# Side-chain replacements in a nanobody against Hcp

The surface covered by this nanobody was a stretch of β-sheet bordered by loops, mixing hydrophobic, polar and charged side chains. It belonged to Hcp, the tube protein of the type VI secretion system of Gammaproteobacteria.

Target sequence: MAYDSYMQVSNGIEGESTAKGYEKWIKLYSYSFSSSNPSTVSSGSTGLSSGRTSVSSFSCTMKREKATPQLFGFMTSGQHIDKIIVHLTKNVGAKGAVQKPFEIYTFDNCLVEHVDWSGSGGEDEPFSNVSFAYAKVTVHYEQQDTKGGTVGKPVEASFDQTTVEVA

Starting nanobody sequence: EVQLVESGGGVVQPGRSLRLSCAASGFTFSDYDMHWVRQAPGKGLEWIGNIFYYGDTLYNPSLKSLVTISRDDSTNTLYLQMNSLRAEDTAIYYCARAEAGSLWGGADYWGKGTLVTVSS

Backbone model:
């Protein structure tokens, strides 16, 4: 049983998804971002210490659709995107419809960093890799039972580069 | 029975602020995304924005700086705060319910609307 990923980009950028509940979202075929905080041990401090948190860009793959040239336009003009939202959702069978995503990423105050324009003559349709810088990311997770019902309380964490980067 | 009842409309002077409410009943409010949509006289529907069940918001870019959407799941109430109102903000304002993710095109229940008139 697979899951699907959908992305919504603010500022009037609409995708071409027709999936129920995700109309006009952008379907993602891959996505990634990562974060790290290296630890150090030094003789001049109180022992083990945490370094500074760093995060990667948010990267994804999408089919070529009407959102692609709009994202390109935002990149070339340097225009900010207020919010990017990614939902991860499962299909759990016809009789027990799932209405909630199990995982949500929210990226605030974003810039488009990369839009590629590539293709192959042997493929059914072209795809683009797109990446975004962001000021803040929030991860929200909801444990679900086998029918997609929520189990327990949601778990959420965020990192805002604008409030910690100066320290 | 699902019901959405807007309130808080009326006549207001330009430059003023106004907060609209939408009282929801007949469903588990905290499970649904909610939308605000308006219709000016002689015009089509204009999406204002939404608030997801988990609290994030998205706004129509042309209205982003003028409006704020919030929700109170303990009172089953959706709010629309509007600032610096102008004559072109005169419209009937509707709240609408949607399942997951969709912009307002996925809304299944609508309120009857509340009229806001901005007039000097």

All structures and binding changes here were computed, not measured. Numbering runs sequentially along each chain, without an antibody scheme. Each mutant was made from, and compared with, the best design so far, called the parent.

## Tyr32Val and Leu103Gln

After Tyr32Val and Leu103Gln, predicted binding improved. In the binder's CDR3, Leu103 had rested against target Glu14, whereas glutamine hydrogen-bonded to the backbone of target Val9 and Gly12. Binder Trp104 also settled against target Glu14 and Lys24. Position 32, in CDR1, made no lasting contact either way. An amide plausibly suited this polar edge better than leucine, although the replacements were not separated. Both were carried forward.

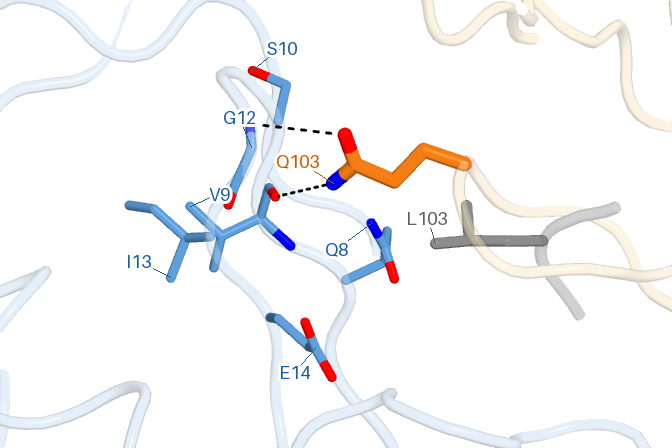
Leu103Gln near target Val9, Gly12 and Glu14, with the old side chain gray, the new one orange and target residues blue. Dashes in these pictures mark polar contacts in a single prediction; the text counts only contacts that most of the models share.

## Glu99Asp and Gly105Glu

Carrying Glu99Asp and Gly105Glu, the binder was predicted to bind better than the parent. Neither CDR3 position had held a steady contact. Now Asp99 grazed target Val98, and Glu105 formed a salt bridge with target Lys24. Binder Gln103 also engaged that lysine and the backbone of target Glu23. Charge pairing, loop adjustment or both may have helped, and the pair was kept.

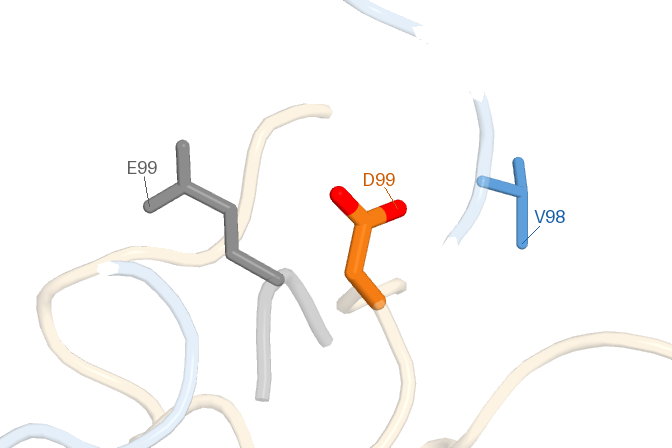
Glu99Asp beside target Val98, with the old binder laid onto the new pose.

## Gln103Gly

Gln103Gly yielded a looser predicted binder and was dropped. Glycine lost both the hydrogen bond to the target Glu23 backbone and the packing against target Lys24. This single replacement supported a role for the glutamine side chain, though added loop flexibility may also have mattered.

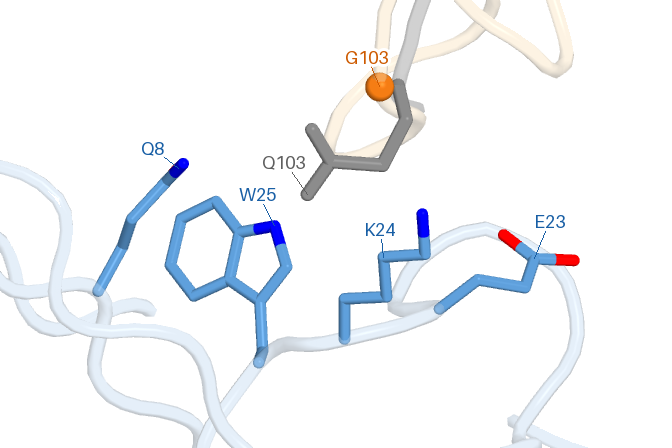
Gln103Gly near target Glu23, Lys24 and Trp25.

## Ala100Val

The Ala100Val mutant was modelled as binding more tightly, and it became the parent. Alanine in CDR3 had lightly touched the target loops around Tyr22 and Pro101. Valine's contacts were also light but extended to target His87 and Val98. It may have filled the space better, although the contacts explained little.

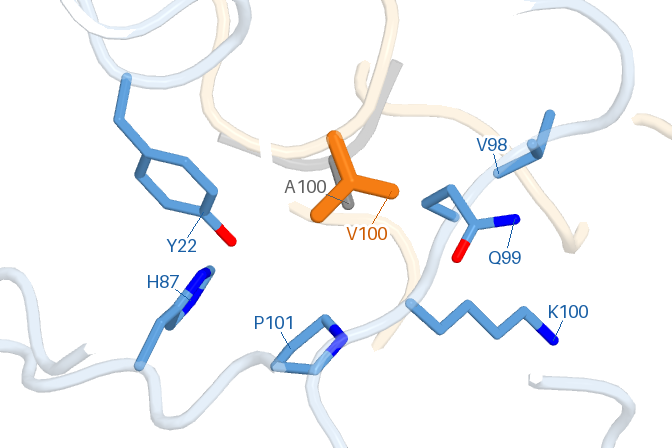
Ala100Val among target Tyr22, His87, Val98 and Pro101.

## Asp31Trp and Val100Ser

Asp31Trp with Val100Ser lowered predicted affinity. Asp31, in CDR1, had lain against target Val98 and Lys100 and formed a salt bridge with the lysine, which tryptophan merely brushed. Binder Ser100 no longer reached target Val98 or Gln99. Lost charge pairing or lost hydrophobic bulk could have been responsible, and neither replacement was kept.

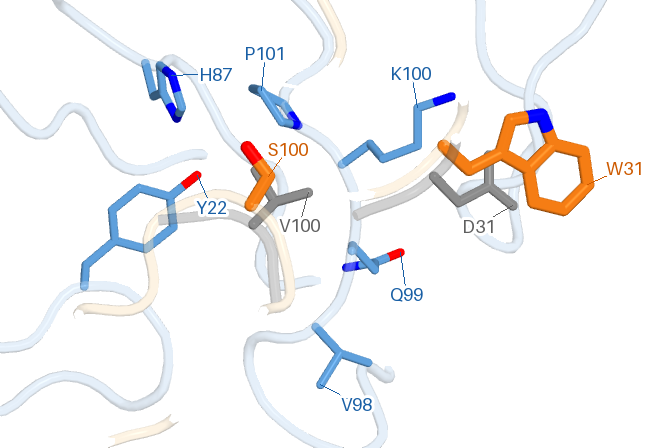
Asp31Trp and Val100Ser near target Tyr22, Val98 and Lys100.

## Ser30Trp and Gly101Val

After Ser30Trp and Gly101Val, predicted binding fell sharply, so the parent stayed. Binder Trp30 found no stable partner. Gly101 had made a backbone hydrogen bond to target Trp25; valine instead pressed against target Gly21, Tyr22 and Trp25. The neighbouring bond between binder Ser102 and target Gly21 also disappeared, suggesting that added bulk disturbed a close backbone fit.

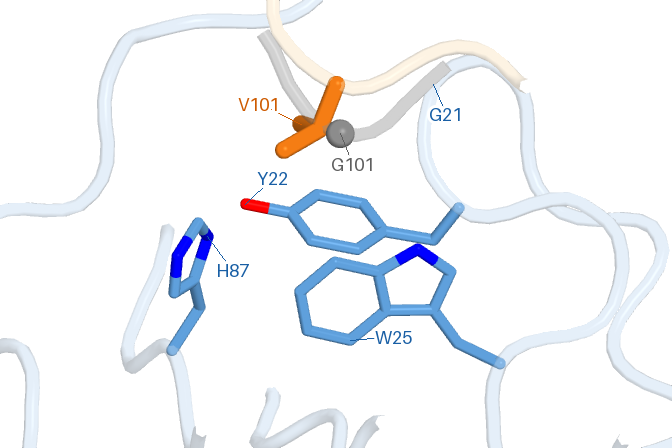
Gly101Val beside target Gly21, Tyr22 and Trp25.

## Phe52Asn

With Phe52Asn, the binder was greatly impaired in predicted binding, and the mutant was set aside. The CDR2 phenyl ring had covered target Trp25, Ile85 and His87, while asparagine only skimmed Ile85. A small polar amide was apparently a poor match for this largely hydrophobic patch of sheet.

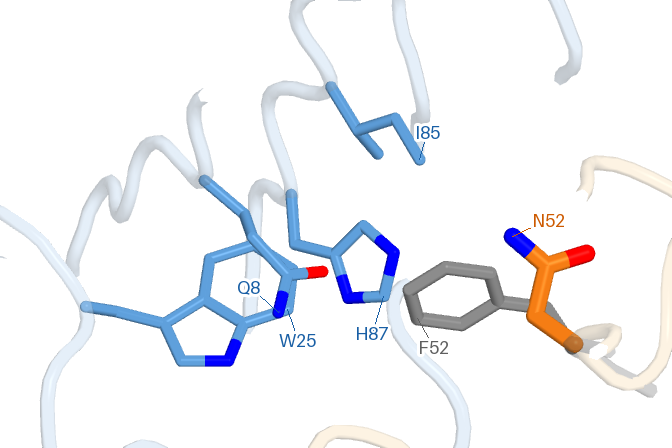
Phe52Asn over target Trp25, Ile85 and His87.

## Ser102Gly and Glu105Gly

Ser102Gly and Glu105Gly yielded a binder predicted to be about equivalent to the parent, which was retained. The serine's backbone hydrogen bond to target Gly21 and the glutamate's salt bridge to target Lys24 both vanished. However, the pose shifted, and binder Val100 came to rest on target Gly21 and Glu23, perhaps compensating.

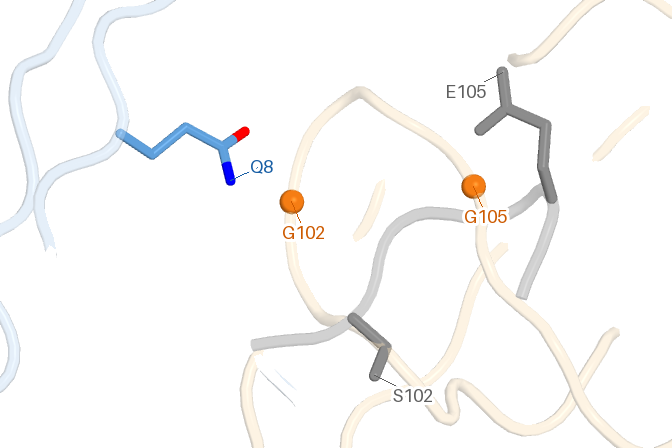
Ser102Gly and Glu105Gly with target Gln8, the old binder laid onto the new pose.

## Ser30Glu

The Ser30Glu mutant was expected to bind about as tightly as the parent and was not adopted. Both side chains made only glancing contact with target Lys100. Placing an acid near a lysine did not, in this case, produce a salt bridge.

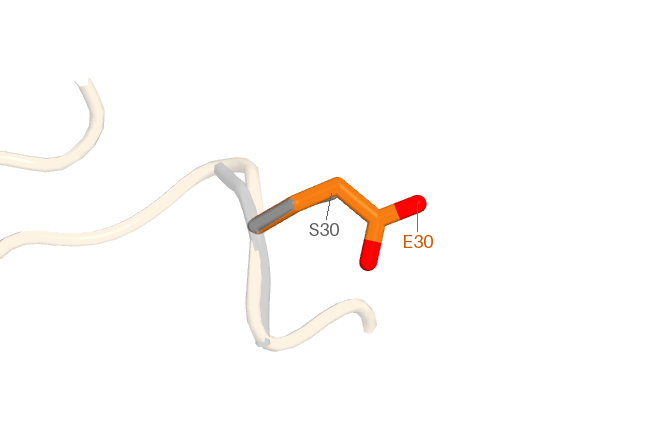
Ser30Glu, with no target residue close enough to be drawn.

## Phe52Tyr and Val100Ala

Phe52Tyr with Val100Ala strongly lowered computed affinity, and both were discarded. Tyrosine gained a hydrogen bond to target Gln8 but lost the packing on target His87, while Ala100 made a backbone hydrogen bond to target Gln99. Alanine had already ranked below valine, but the size of this drop suggested that the extra hydroxyl also fitted poorly.

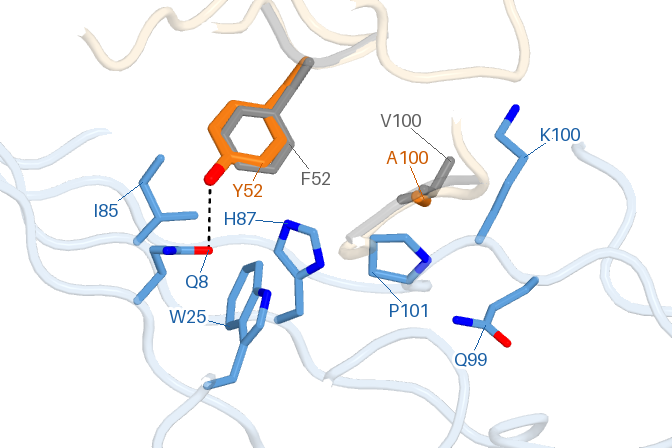
Phe52Tyr and Val100Ala near target Gln8, Trp25, His87 and Gln99.

## Gly101Ser and Ser102Asp

Following Gly101Ser and Ser102Asp, modelled binding was much reduced, leaving the parent in place. The pose moved, and the backbone hydrogen bonds to target Trp25 and Gly21 were lost. Binder Asp102 lay near target Glu23, where like charges may have repelled. As with valine, a side chain at binder position 101 may have been hard to accommodate.

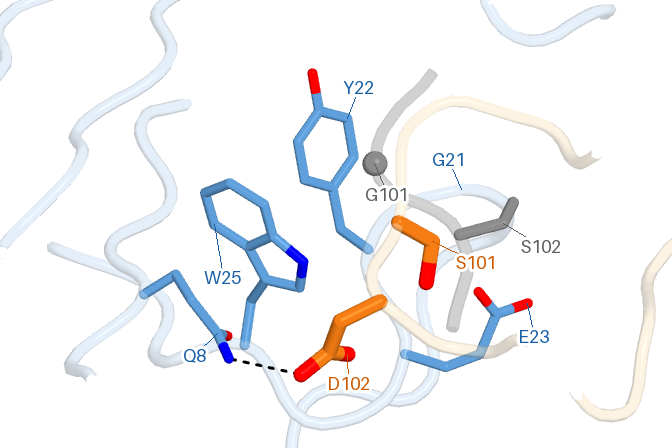
Gly101Ser and Ser102Asp beside target Gly21, Glu23 and Trp25.

## Tyr53Trp and Ser102Leu

Carrying Tyr53Trp and Ser102Leu, the binder was predicted to be far weaker and was not kept. Tyr53, in CDR2, had packed against target Lys100, Pro101 and Glu142 and hydrogen-bonded to the glutamate. Tryptophan lay on target Lys100 and Ile104 without that bond. Leu102 lost the backbone bond to target Gly21, so either replacement could have contributed.

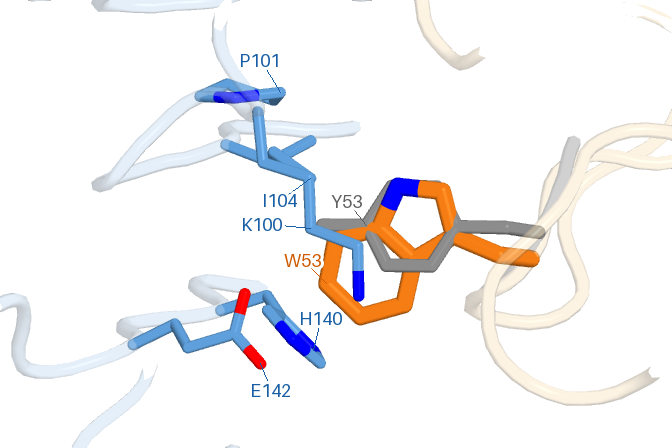
Tyr53Trp among target Lys100, Pro101, Ile104 and Glu142.

## Tyr53Gln

Tyr53Gln gave a much looser predicted binder and was rejected. Of the tyrosine's partners, glutamine retained only target Lys100, and binder Asp31 lost its salt bridge to that lysine. The ring may therefore have both supplied contacts and helped position the lysine.

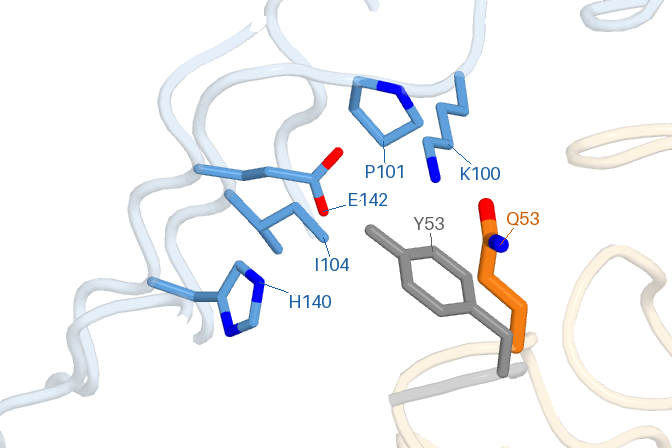
Tyr53Gln near target Lys100, Pro101 and Glu142.

## Tyr53His and Leu58Thr

The mutant with Tyr53His and Leu58Thr was computed to bind far less tightly, so the parent stood. Histidine preserved the hydrogen bond to target Glu142 but not the packing against it. In CDR2, Leu58 had spanned target Gln8, Ser10, Lys83 and Ile85, whereas threonine scarcely reached Gln8 and Ile85. The smaller side chains probably covered too little surface.

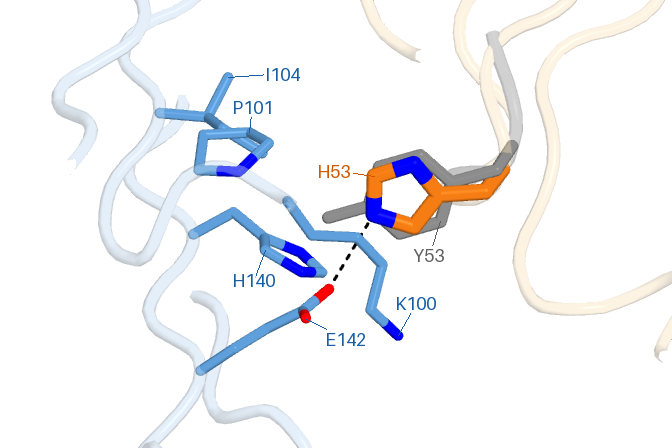
Tyr53His near target Lys100, Pro101 and Glu142.

## Leu58Gln and Glu105Asp

Leu58Gln with Glu105Asp greatly lowered predicted affinity, and neither was retained. Asp105 maintained the salt bridge to target Lys24. Gln58 hydrogen-bonded to target Gln8 and still met Ile85, but gave up Ser10 and Lys83. Lost leucine packing seemed the likelier cause, although it was not isolated.

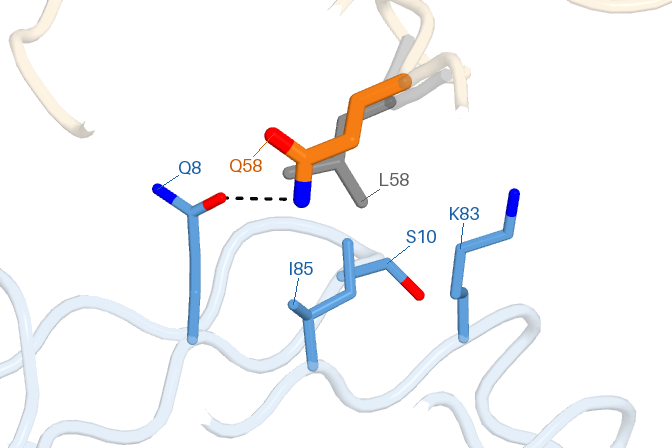
Leu58Gln over target Gln8, Ser10, Lys83 and Ile85.

## Asp31Ser and Val100Leu

After Asp31Ser and Val100Leu, modelled binding was reduced, and the parent was kept. Binder Ser31 only grazed target Lys100, losing the aspartate's salt bridge and packing, while binder Leu100 lay more firmly against target Val98 and Lys100 than valine had. As with Asp31Trp, the lost charge pair was a plausible cause, but the two replacements were not tested apart.

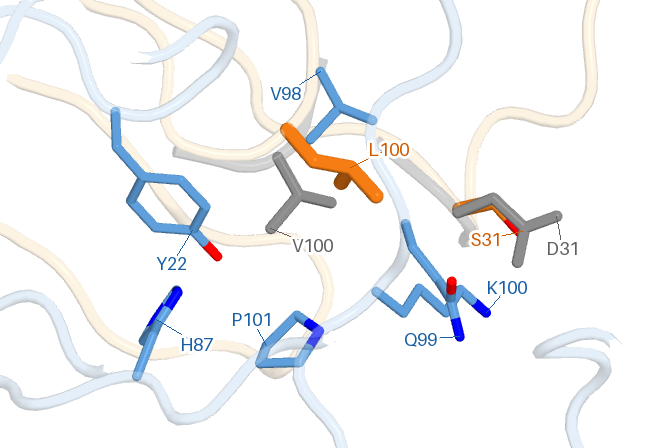
Asp31Ser and Val100Leu near target Tyr22, Val98 and Lys100.

## Leu58Asp and Ser102Arg

Carrying Leu58Asp and Ser102Arg, the binder dropped steeply in predicted binding, and the pair was discarded. The mutant could not be placed reliably, so no new contacts could explain the result. In general, burying a carboxylate against a residue like target Ile85 would be costly.

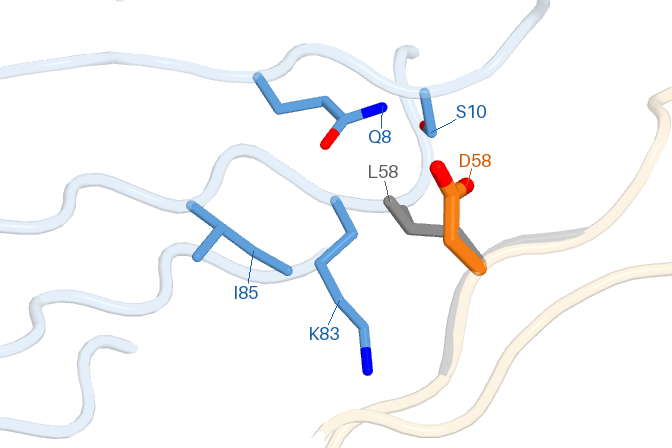
Leu58Asp laid onto the earlier design's pose, near target Gln8, Ser10, Lys83 and Ile85.

## The final design and what Hcp wants

The best design was the parent established by Ala100Val, which also carried Tyr32Val, Glu99Asp, Leu103Gln and Gly105Glu. Its predicted binding was far better than that of the start, and its interface was modelled with confidence.

Final sequence: EVQLVESGGGVVQPGRSLRLSCAASGFTFSDVDMHWVRQAPGKGLEWIGNIFYYGDTLYNPSLKSLVTISRDDSTNTLYLQMNSLRAEDTAIYYCARADVGSQWEGADYWGKGTLVTVSS

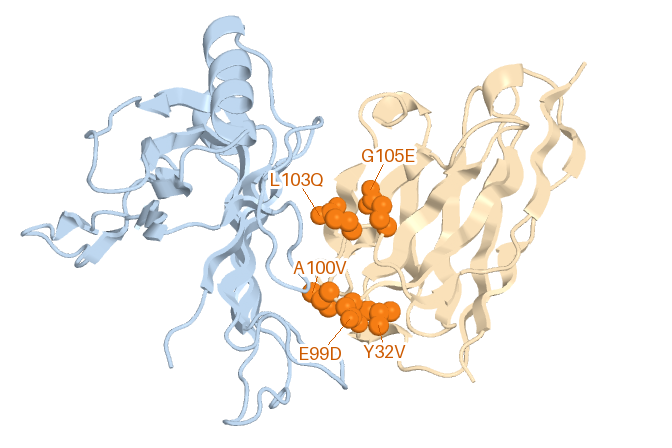
The whole final complex, with the target pale blue, the binder pale orange and side chains that differ from the start as orange spheres.

The predictions favored a binder anchored by CDR2: phenylalanine at 52 over target Trp25, Ile85 and His87, tyrosine at 53 reaching target Glu142, and probably leucine at 58. Binder Tyr54, Asp56 and Lys64 added polar contacts but were never varied.

Around that core, the predictions favored valine at binder position 100 and glutamine at 103. Paired replacements also pointed to an acid at 31 facing target Lys100, and to glycine at 101. Binder Ser102 and Glu105 could be exchanged together for glycine at little predicted cost.

The changes to avoid were smaller or more polar side chains in the CDR2 core and, less certainly, larger rings there or added bulk at binder position 101. New hydrogen bonds from positions 52 and 58 did not rescue predicted binding in mutants that had lost packing on the sheet.